# What makes a minibinder better against this Corynebacterium HEPN-domain protein?

The target is a SAV-6107-like HEPN domain-containing protein from Corynebacterium; the sequence may be one domain of it. The binder is an 87-residue minibinder.

Target sequence: MNTVVSATTRFARRPQIKHIQMISRASVLLRDASWAYRAGNYSDAVEFSYQAALRTAGAYVAASPIAKRKRLPRSAWDQLSLVDGAGKGWARQFARFSQLRSRLLTGLEVDFEPVDALRLLNLSEQFLDFVESVGLETTVAA

Starting binder sequence: SIDLLAITDEELAKMSKKQKKALLAMGFEEEIKASKAFKKSGDGEEKAYLEARGKSLRKFRRRVFVAMYDAHKRKNPNGSDNILGDD

The two are predicted to dock like this:
Amino acid sequence: MNTVVSATTRFARRPQIKHIQMISRASVLLRDASWAYRAGNYSDAVEFSYQAALRTAGAYVAASPIAKRKRLPRSAWDQLSLVDGAGKGWARQFARFSQLRSRLLTGLEVDFEPVDALRLLNLSEQFLDFVESVGLETTVAA
Amino acid sequence: SIDLLAITDEELAKMSKKQKKALLAMGFEEEIKASKAFKKSGDGEEKAYLEARGKSLRKFRRRVFVAMYDAHKRKNPNGSDNILGDD
């Protein structure tokens, strides 16, 4: 089995390797978010879902021309917004969850509603689906 | 031709890293074929089937990533989360 392995060094030095690395980590985070949600750990479900979305955004940005700019915003959502109209739309949707995650990170006691955790989990899965579908089309075009 | 969607998580866990990487490549190829066929298909049952197949192949790819991560963390519990680089 050498088809994928024989390209390992080339993948490590190309945007597609960074892209795939972020997607694989997003996939694991979504598995962990789903487990947390089923266990009633809604704060973990929110955090893992949000982290998956950040990795997904990173993958989309890394595959885009803006990754080569000398100056990029620090915010992943601002970077995502610069990629294209789809990126802007996704960034807007995730911005609604930034305050929820901020409360989690600052240690404020917040009762996370199960529906909010599920909404973010589902949104993060949909975003990953989108980014993977675009990556597939790019591979076909190349 | 292997039916990728019939592969269980138990089977994936027993496979080597090289075998899992080969499954990723095969899955990408099958997903590309399904995508091209979807774009060329008319309405109806064929188009719905191809759309569902594409989604199933994407989910299979995620299962492979998870299996690779779990295998990597068993061997390197305190190490990097990078499952695609050389070890």

The site is a helical face of the target. One stretch runs from I20 to R31 and mixes greasy residues (I20, I23, V28) with polar and positive ones (Q21, S24, R25, R31). The other runs from E125 to V140 and pairs acids (D129, E132, E137) with greasy spots (L128, L136, V140). The starting binder meets it with helix 2, helix 3 and a C-terminal loop. In helix 3, R61 and R62 form salt bridges to the target's acids, F65 and V66 cover greasy surface, and D70 pairs with target R31. In the loop, D81 pairs with target R25.

All the structures and binding calls here are computed predictions, not measurements.

"The template" below means the best design so far. Each swap is made on it alone, and it changes only when a swap is carried forward.

## 1. R58Y

R58Y gets a predicted affinity flag of DOWN, and by a wide margin, so the template stays as it is. Position 58 is in binder helix 3, where the arginine lies against target E132. With tyrosine there, the model can't settle on a reliable placement for the complex. A likely reason is charge: tyrosine is large enough to reach, but it brings no positive charge to an acidic patch.

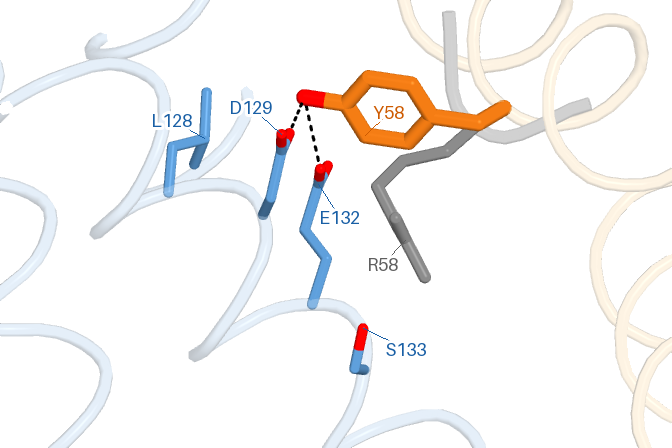
R58Y beside target residues L128, D129, E132 and S133, with the old side chain in gray, the new one in orange and the target's residues in blue. Each close-up shows one of several predicted models, with close polar atoms joined by dashes; the description keeps to bonds found in a majority of the models.

## 2. A22N

Against the target, the A22N form is predicted to perform on a par with the template, which is kept. A22 sits in binder helix 2 and only grazes target V4. N22 has no lasting contact, the modelled pose shifts, and neighboring K21 lets go of V4 as well. Since the prediction hardly moves, this edge of the interface probably contributes little.

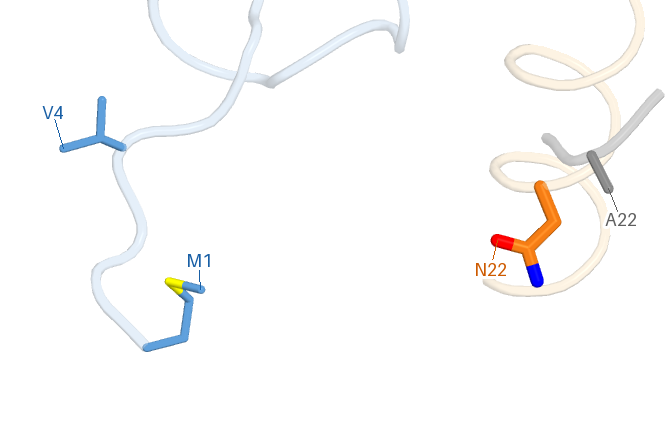
A22N beside target residues M1 and V4.

## 3. R58N

R58N vs. the template: predicted to be far weaker, and not carried forward. This is the helix 3 position next to target E132 again, now with a short, neutral side chain. The contact with E132 has no dependable replacement, because the predicted complex doesn't hold together with any confidence. Asparagine is polar but uncharged, so polarity alone doesn't seem to be enough here.

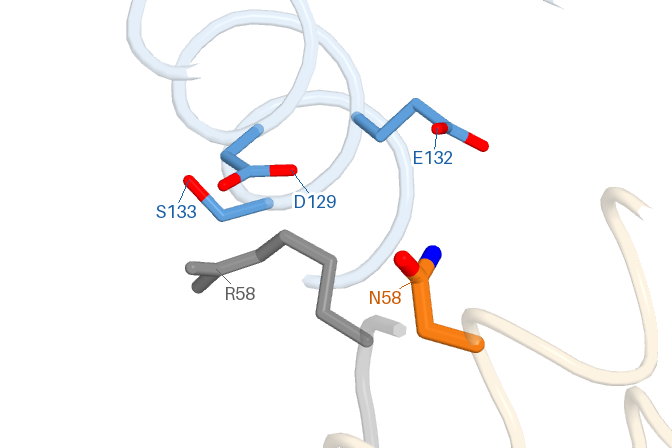
R58N beside target residues D129, E132 and S133.

## 4. L84A

This variant's change is L84A, and its computed verdict is strongly destabilizing for binding. The template is unchanged. L84 is in the binder's C-terminal loop, where it covers target I20 and the neighboring Q21. Alanine leaves the prediction without a trustworthy pose. The simplest inference is size: alanine is also nonpolar, but too small to cover the same surface.

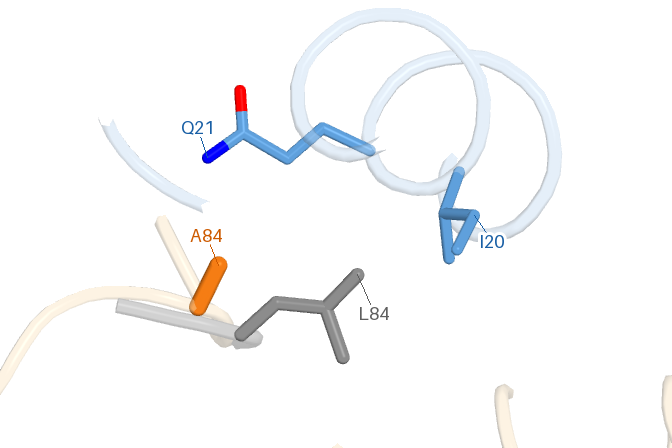
L84A beside target residues I20 and Q21, with the variant laid onto the earlier design's pose.

## 5. K36S

With K36S, the predicted affinity of the binder for the target falls sharply, and the template stays. K36 is in helix 2 and rests against target V140. A lysine can do that because much of its side chain is a greasy chain beneath the charge. Serine is short and polar, so it probably can't cover V140, and no convincing pose comes out of the model.

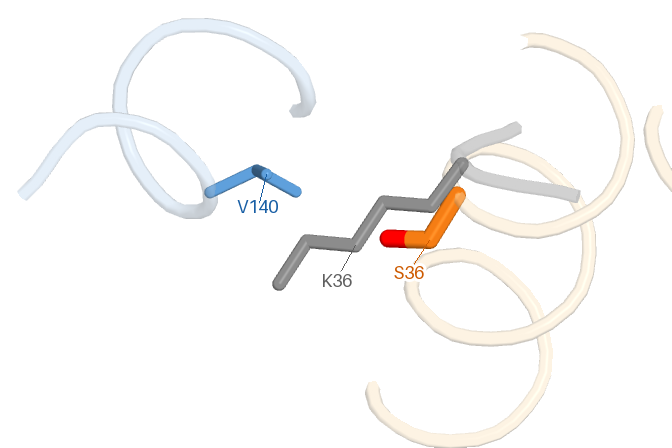
K36S beside target residue V140.

## 6. I83T

Status of I83T: predicted affinity heavily diminished versus the template, which is retained. I83 is in the C-terminal loop, just before L84, and makes only slight contact with target S24. Threonine is smaller and more polar, and the model loses its grip on the binding pose. The drop is larger than such a light contact would suggest. Lost greasy bulk is a reasonable guess, but the contacts don't prove it.

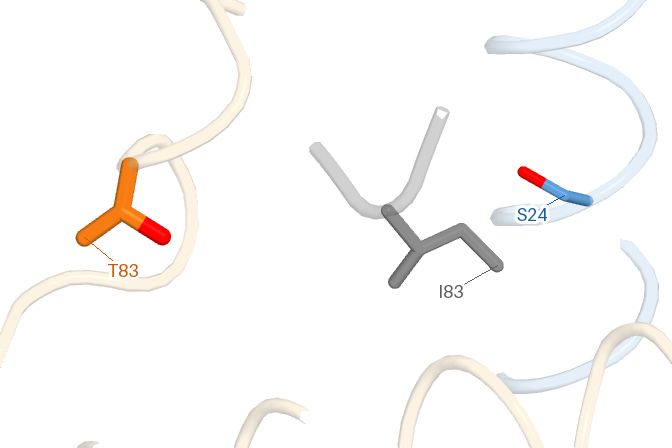
I83T beside target residue S24, with the variant laid onto the earlier design's pose.

## 7. R58H

R58H is flagged DOWN for predicted affinity, again by a lot, and the template holds. Histidine is the third replacement at this helix 3 position, and like the others it leaves the modelled complex without a firm pose. It can carry a positive charge, but near neutral pH it is mostly uncharged. That fits the idea that the acids around E132 call for a full, lasting positive charge.

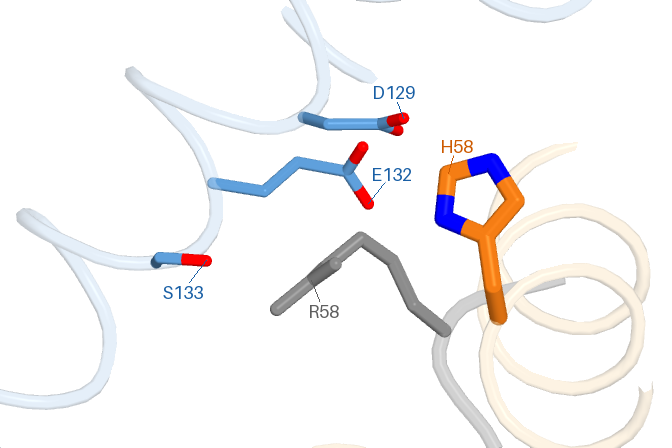
R58H beside target residues D129, E132 and S133.

## 8. K18T

Against the target, the K18T form is expected to perform about level with the template, so nothing is carried forward. K18 is near the start of helix 2 and makes only a glancing contact with target M1. T18 makes no steady contact, and K21 loses its hold on V4. Trading a long, charged side chain for a small neutral one costs little here, presumably because the original was doing little.

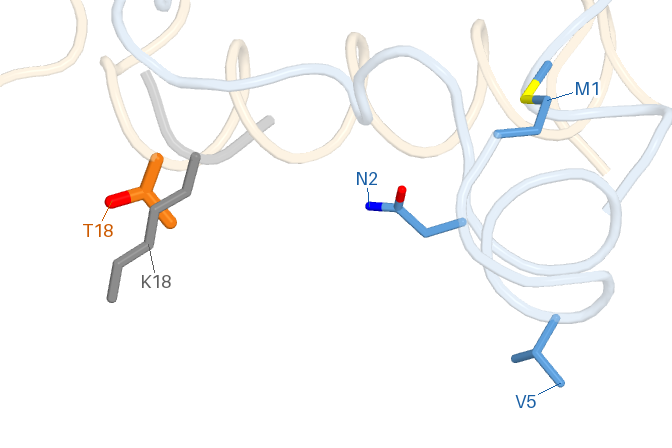
K18T beside target residues M1, N2 and V5.

## 9. N82R

N82R vs. the template: predicted to be much weaker, and the template stays. N82 is in the C-terminal loop and hydrogen-bonds to target Q21. With arginine, the prediction no longer gives a pose to rely on. Arginine is much bulkier and adds a positive charge close to target R25, which is also positive, so crowding or repulsion could be to blame.

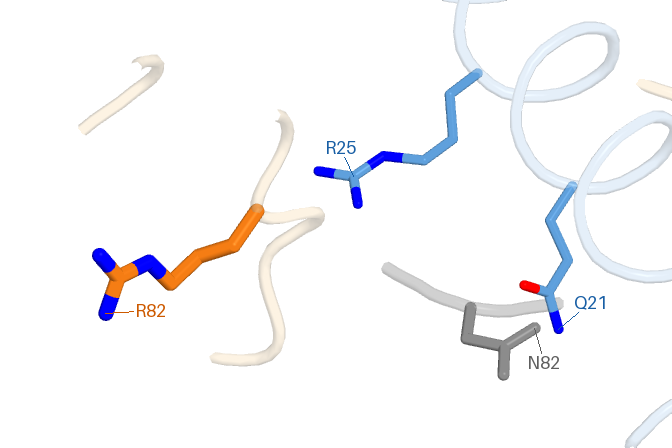
N82R beside target residues Q21 and R25, with the variant laid onto the earlier design's pose.

## 10. Q19S

The change is Q19S, and the computed verdict is neutral for binding; the template is kept. Q19, in helix 2, has no steady contact with the target, and neither does S19. K21 again loses its contact with V4, with no clear penalty. A polar residue that touches nothing has little to lose by becoming a smaller polar one.

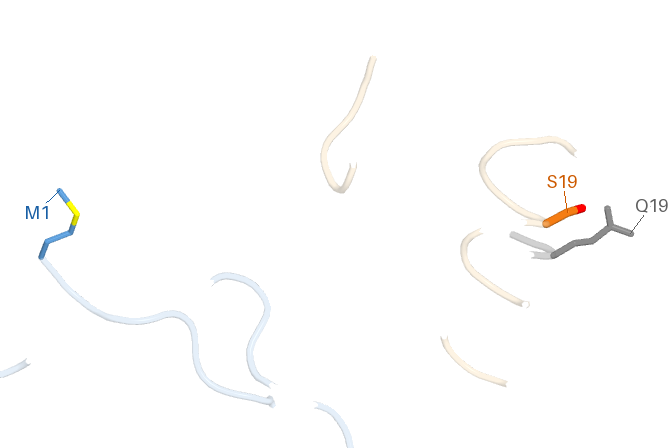
Q19S beside target residue M1.

## 11. I83F

With I83F, the predicted affinity of the binder for the target rises, and the swap is carried forward. This is the loop position beside target S24. Isoleucine only brushes that serine, while phenylalanine settles firmly against it. The larger, aromatic side chain probably covers more of the surface. The template now carries F83.

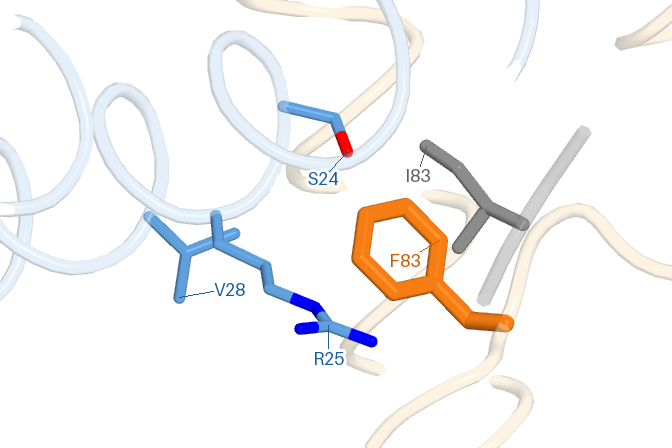
I83F beside target residues S24, R25 and V28.

## 12. F83N

Status of F83N: predicted affinity greatly diminished versus the template, which keeps F83. Asparagine replaces the aromatic ring that lies against target S24 with a small, polar group, and the model can no longer place the complex with confidence. S24 is itself polar, yet a polar partner doesn't help. What seems to count at 83 is greasy bulk.

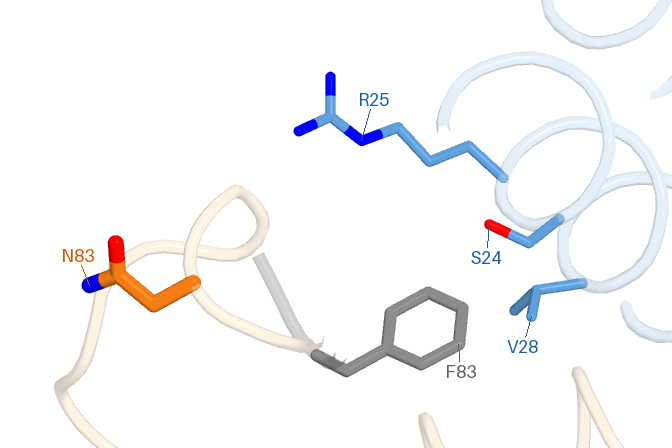
F83N beside target residues S24, R25 and V28, with the variant laid onto the earlier design's pose.

## 13. E31Y

E31Y gets a predicted affinity flag of UP, and the template now carries Y31 as well as F83. E31 is in helix 2, against target L136 and close to the acidic E137. Tyrosine keeps the L136 contact, adds packing on E137 and hydrogen-bonds to it. The pose also shifts: F28 and R58 now reach L136, and S35 hydrogen-bonds to E137, while I32 loses T139 and S35 loses its packing on L136. Removing a negative charge that faces another one is a plausible cause.

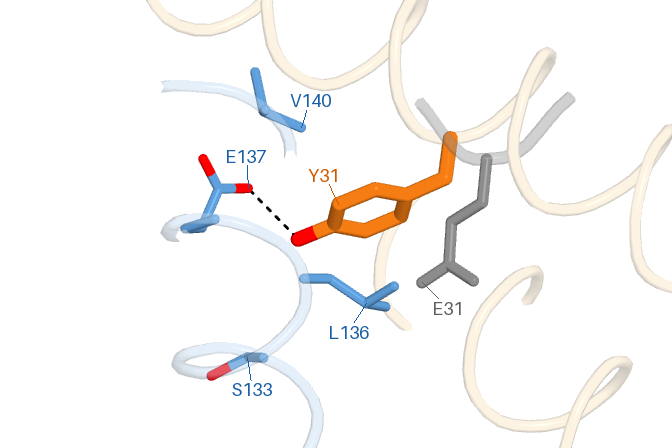
E31Y beside target residues S133, L136, E137 and V140.

## 14. G54M

Against the target, the G54M form is predicted to perform better than the template, so M54 is carried forward. G54 is in helix 3 and has no steady contact with the target. M54 itself only skims E137. Elsewhere, Y31 gains packing on V140 and R62 loses its contact with S27. The larger side chain may help indirectly, but these contacts don't fully explain the gain.

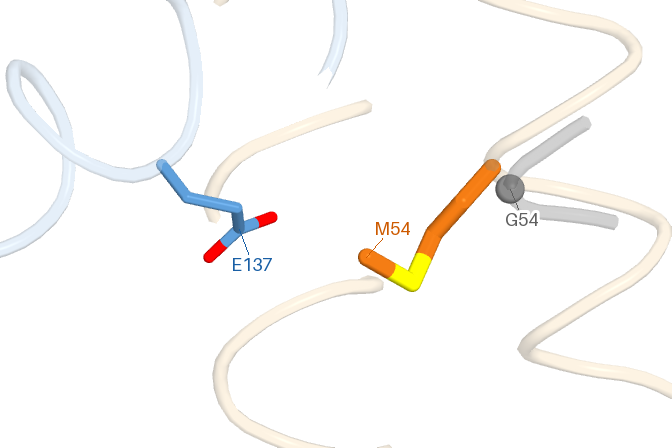
G54M beside target residue E137.

## 15. L84A

L84A vs. the template: predicted to be weaker, so L84 stays. This is the swap from design 4, now tried with F83, Y31 and M54 in place. Here the pose shifts but remains readable: A84 only brushes Q21, and the contact with I20 is gone. R62 picks up S27 but no longer packs on D129. Alanine's small size again looks like the problem.

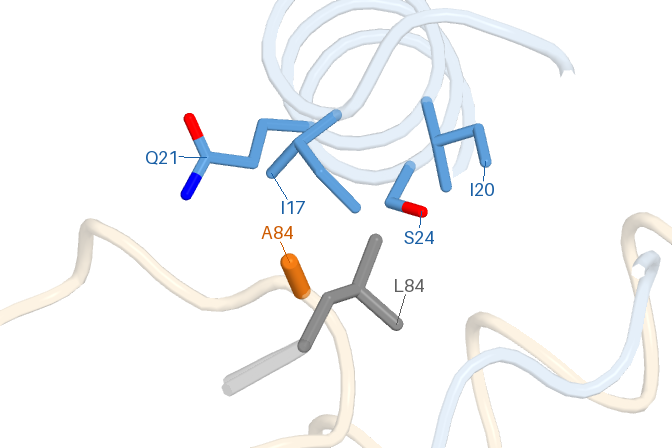
L84A beside target residues I17, I20, Q21 and S24.

## 16. S35D

The change is S35D, and the computed verdict is destabilizing for binding; the template stays. S35 is in helix 2 and hydrogen-bonds to target E137. D35 loses that bond and just touches V140. Y31 loses both its hydrogen bond to and its packing on E137, and K39 loses its salt bridge there, though R62 gains S27. Two negative charges facing each other would explain this well.

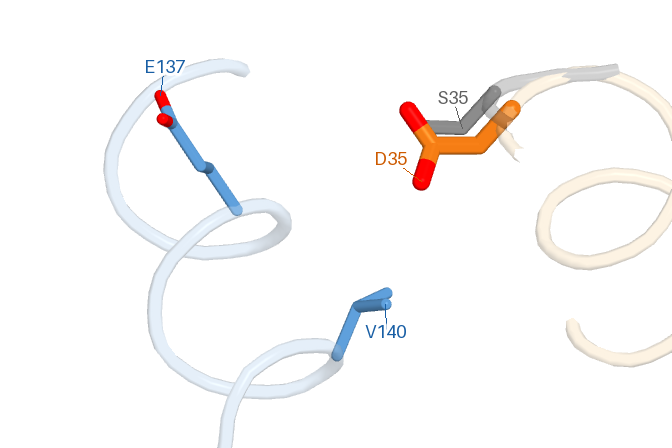
S35D beside target residues E137 and V140.

## The best design

The overall best is the design from step 14, which differs from the start by I83F, E31Y and G54M. It is predicted to bind far better than the starting binder.

Final binder sequence: SIDLLAITDEELAKMSKKQKKALLAMGFEEYIKASKAFKKSGDGEEKAYLEARMKSLRKFRRRVFVAMYDAHKRKNPNGSDNFLGDD

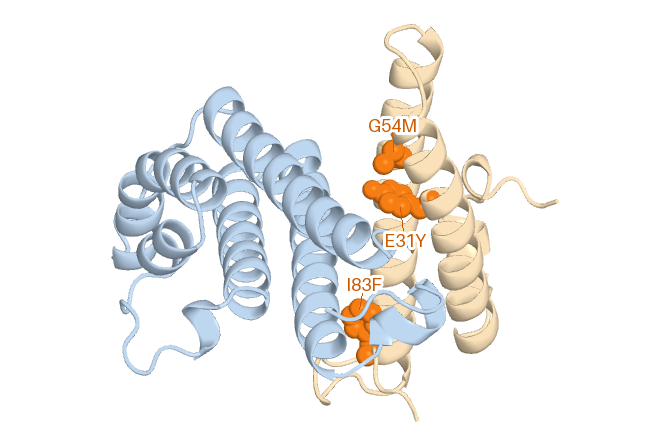
The whole final complex, with the target in pale blue, the binder in pale orange and the side chains that differ from the start as orange spheres.

## What this target wants from a binder

The predictions favor positive charge against the acids D129, E132 and E137. At 58, arginine beats tyrosine, asparagine and histidine, and in the final model it forms a salt bridge with D129. R61, R62 and K39 also pair with these acids, though none of them is ever swapped.

Near E137, the predictions favor avoiding negative charge on the binder. Tyrosine does better than glutamate at 31, and serine better than aspartate at 35.

In the loop, they favor greasy bulk: phenylalanine at 83, over isoleucine, threonine and asparagine, and leucine at 84, where alanine loses twice. Arginine at 82 is best avoided. At 36, lysine is favored over serine. Both of those were tested only on the starting binder, and neither N82 nor K36 is a listed contact in the final model, so those two lessons are less certain.

Methionine at 54 is favored over glycine, for reasons that remain unclear. Positions 18, 19 and 22 tolerate the swaps tried, so they are poor places to look for gains. F65, V66, D70 and D81 make sensible contacts with the target, greasy or oppositely charged, but with no swaps there, their importance is only inferred.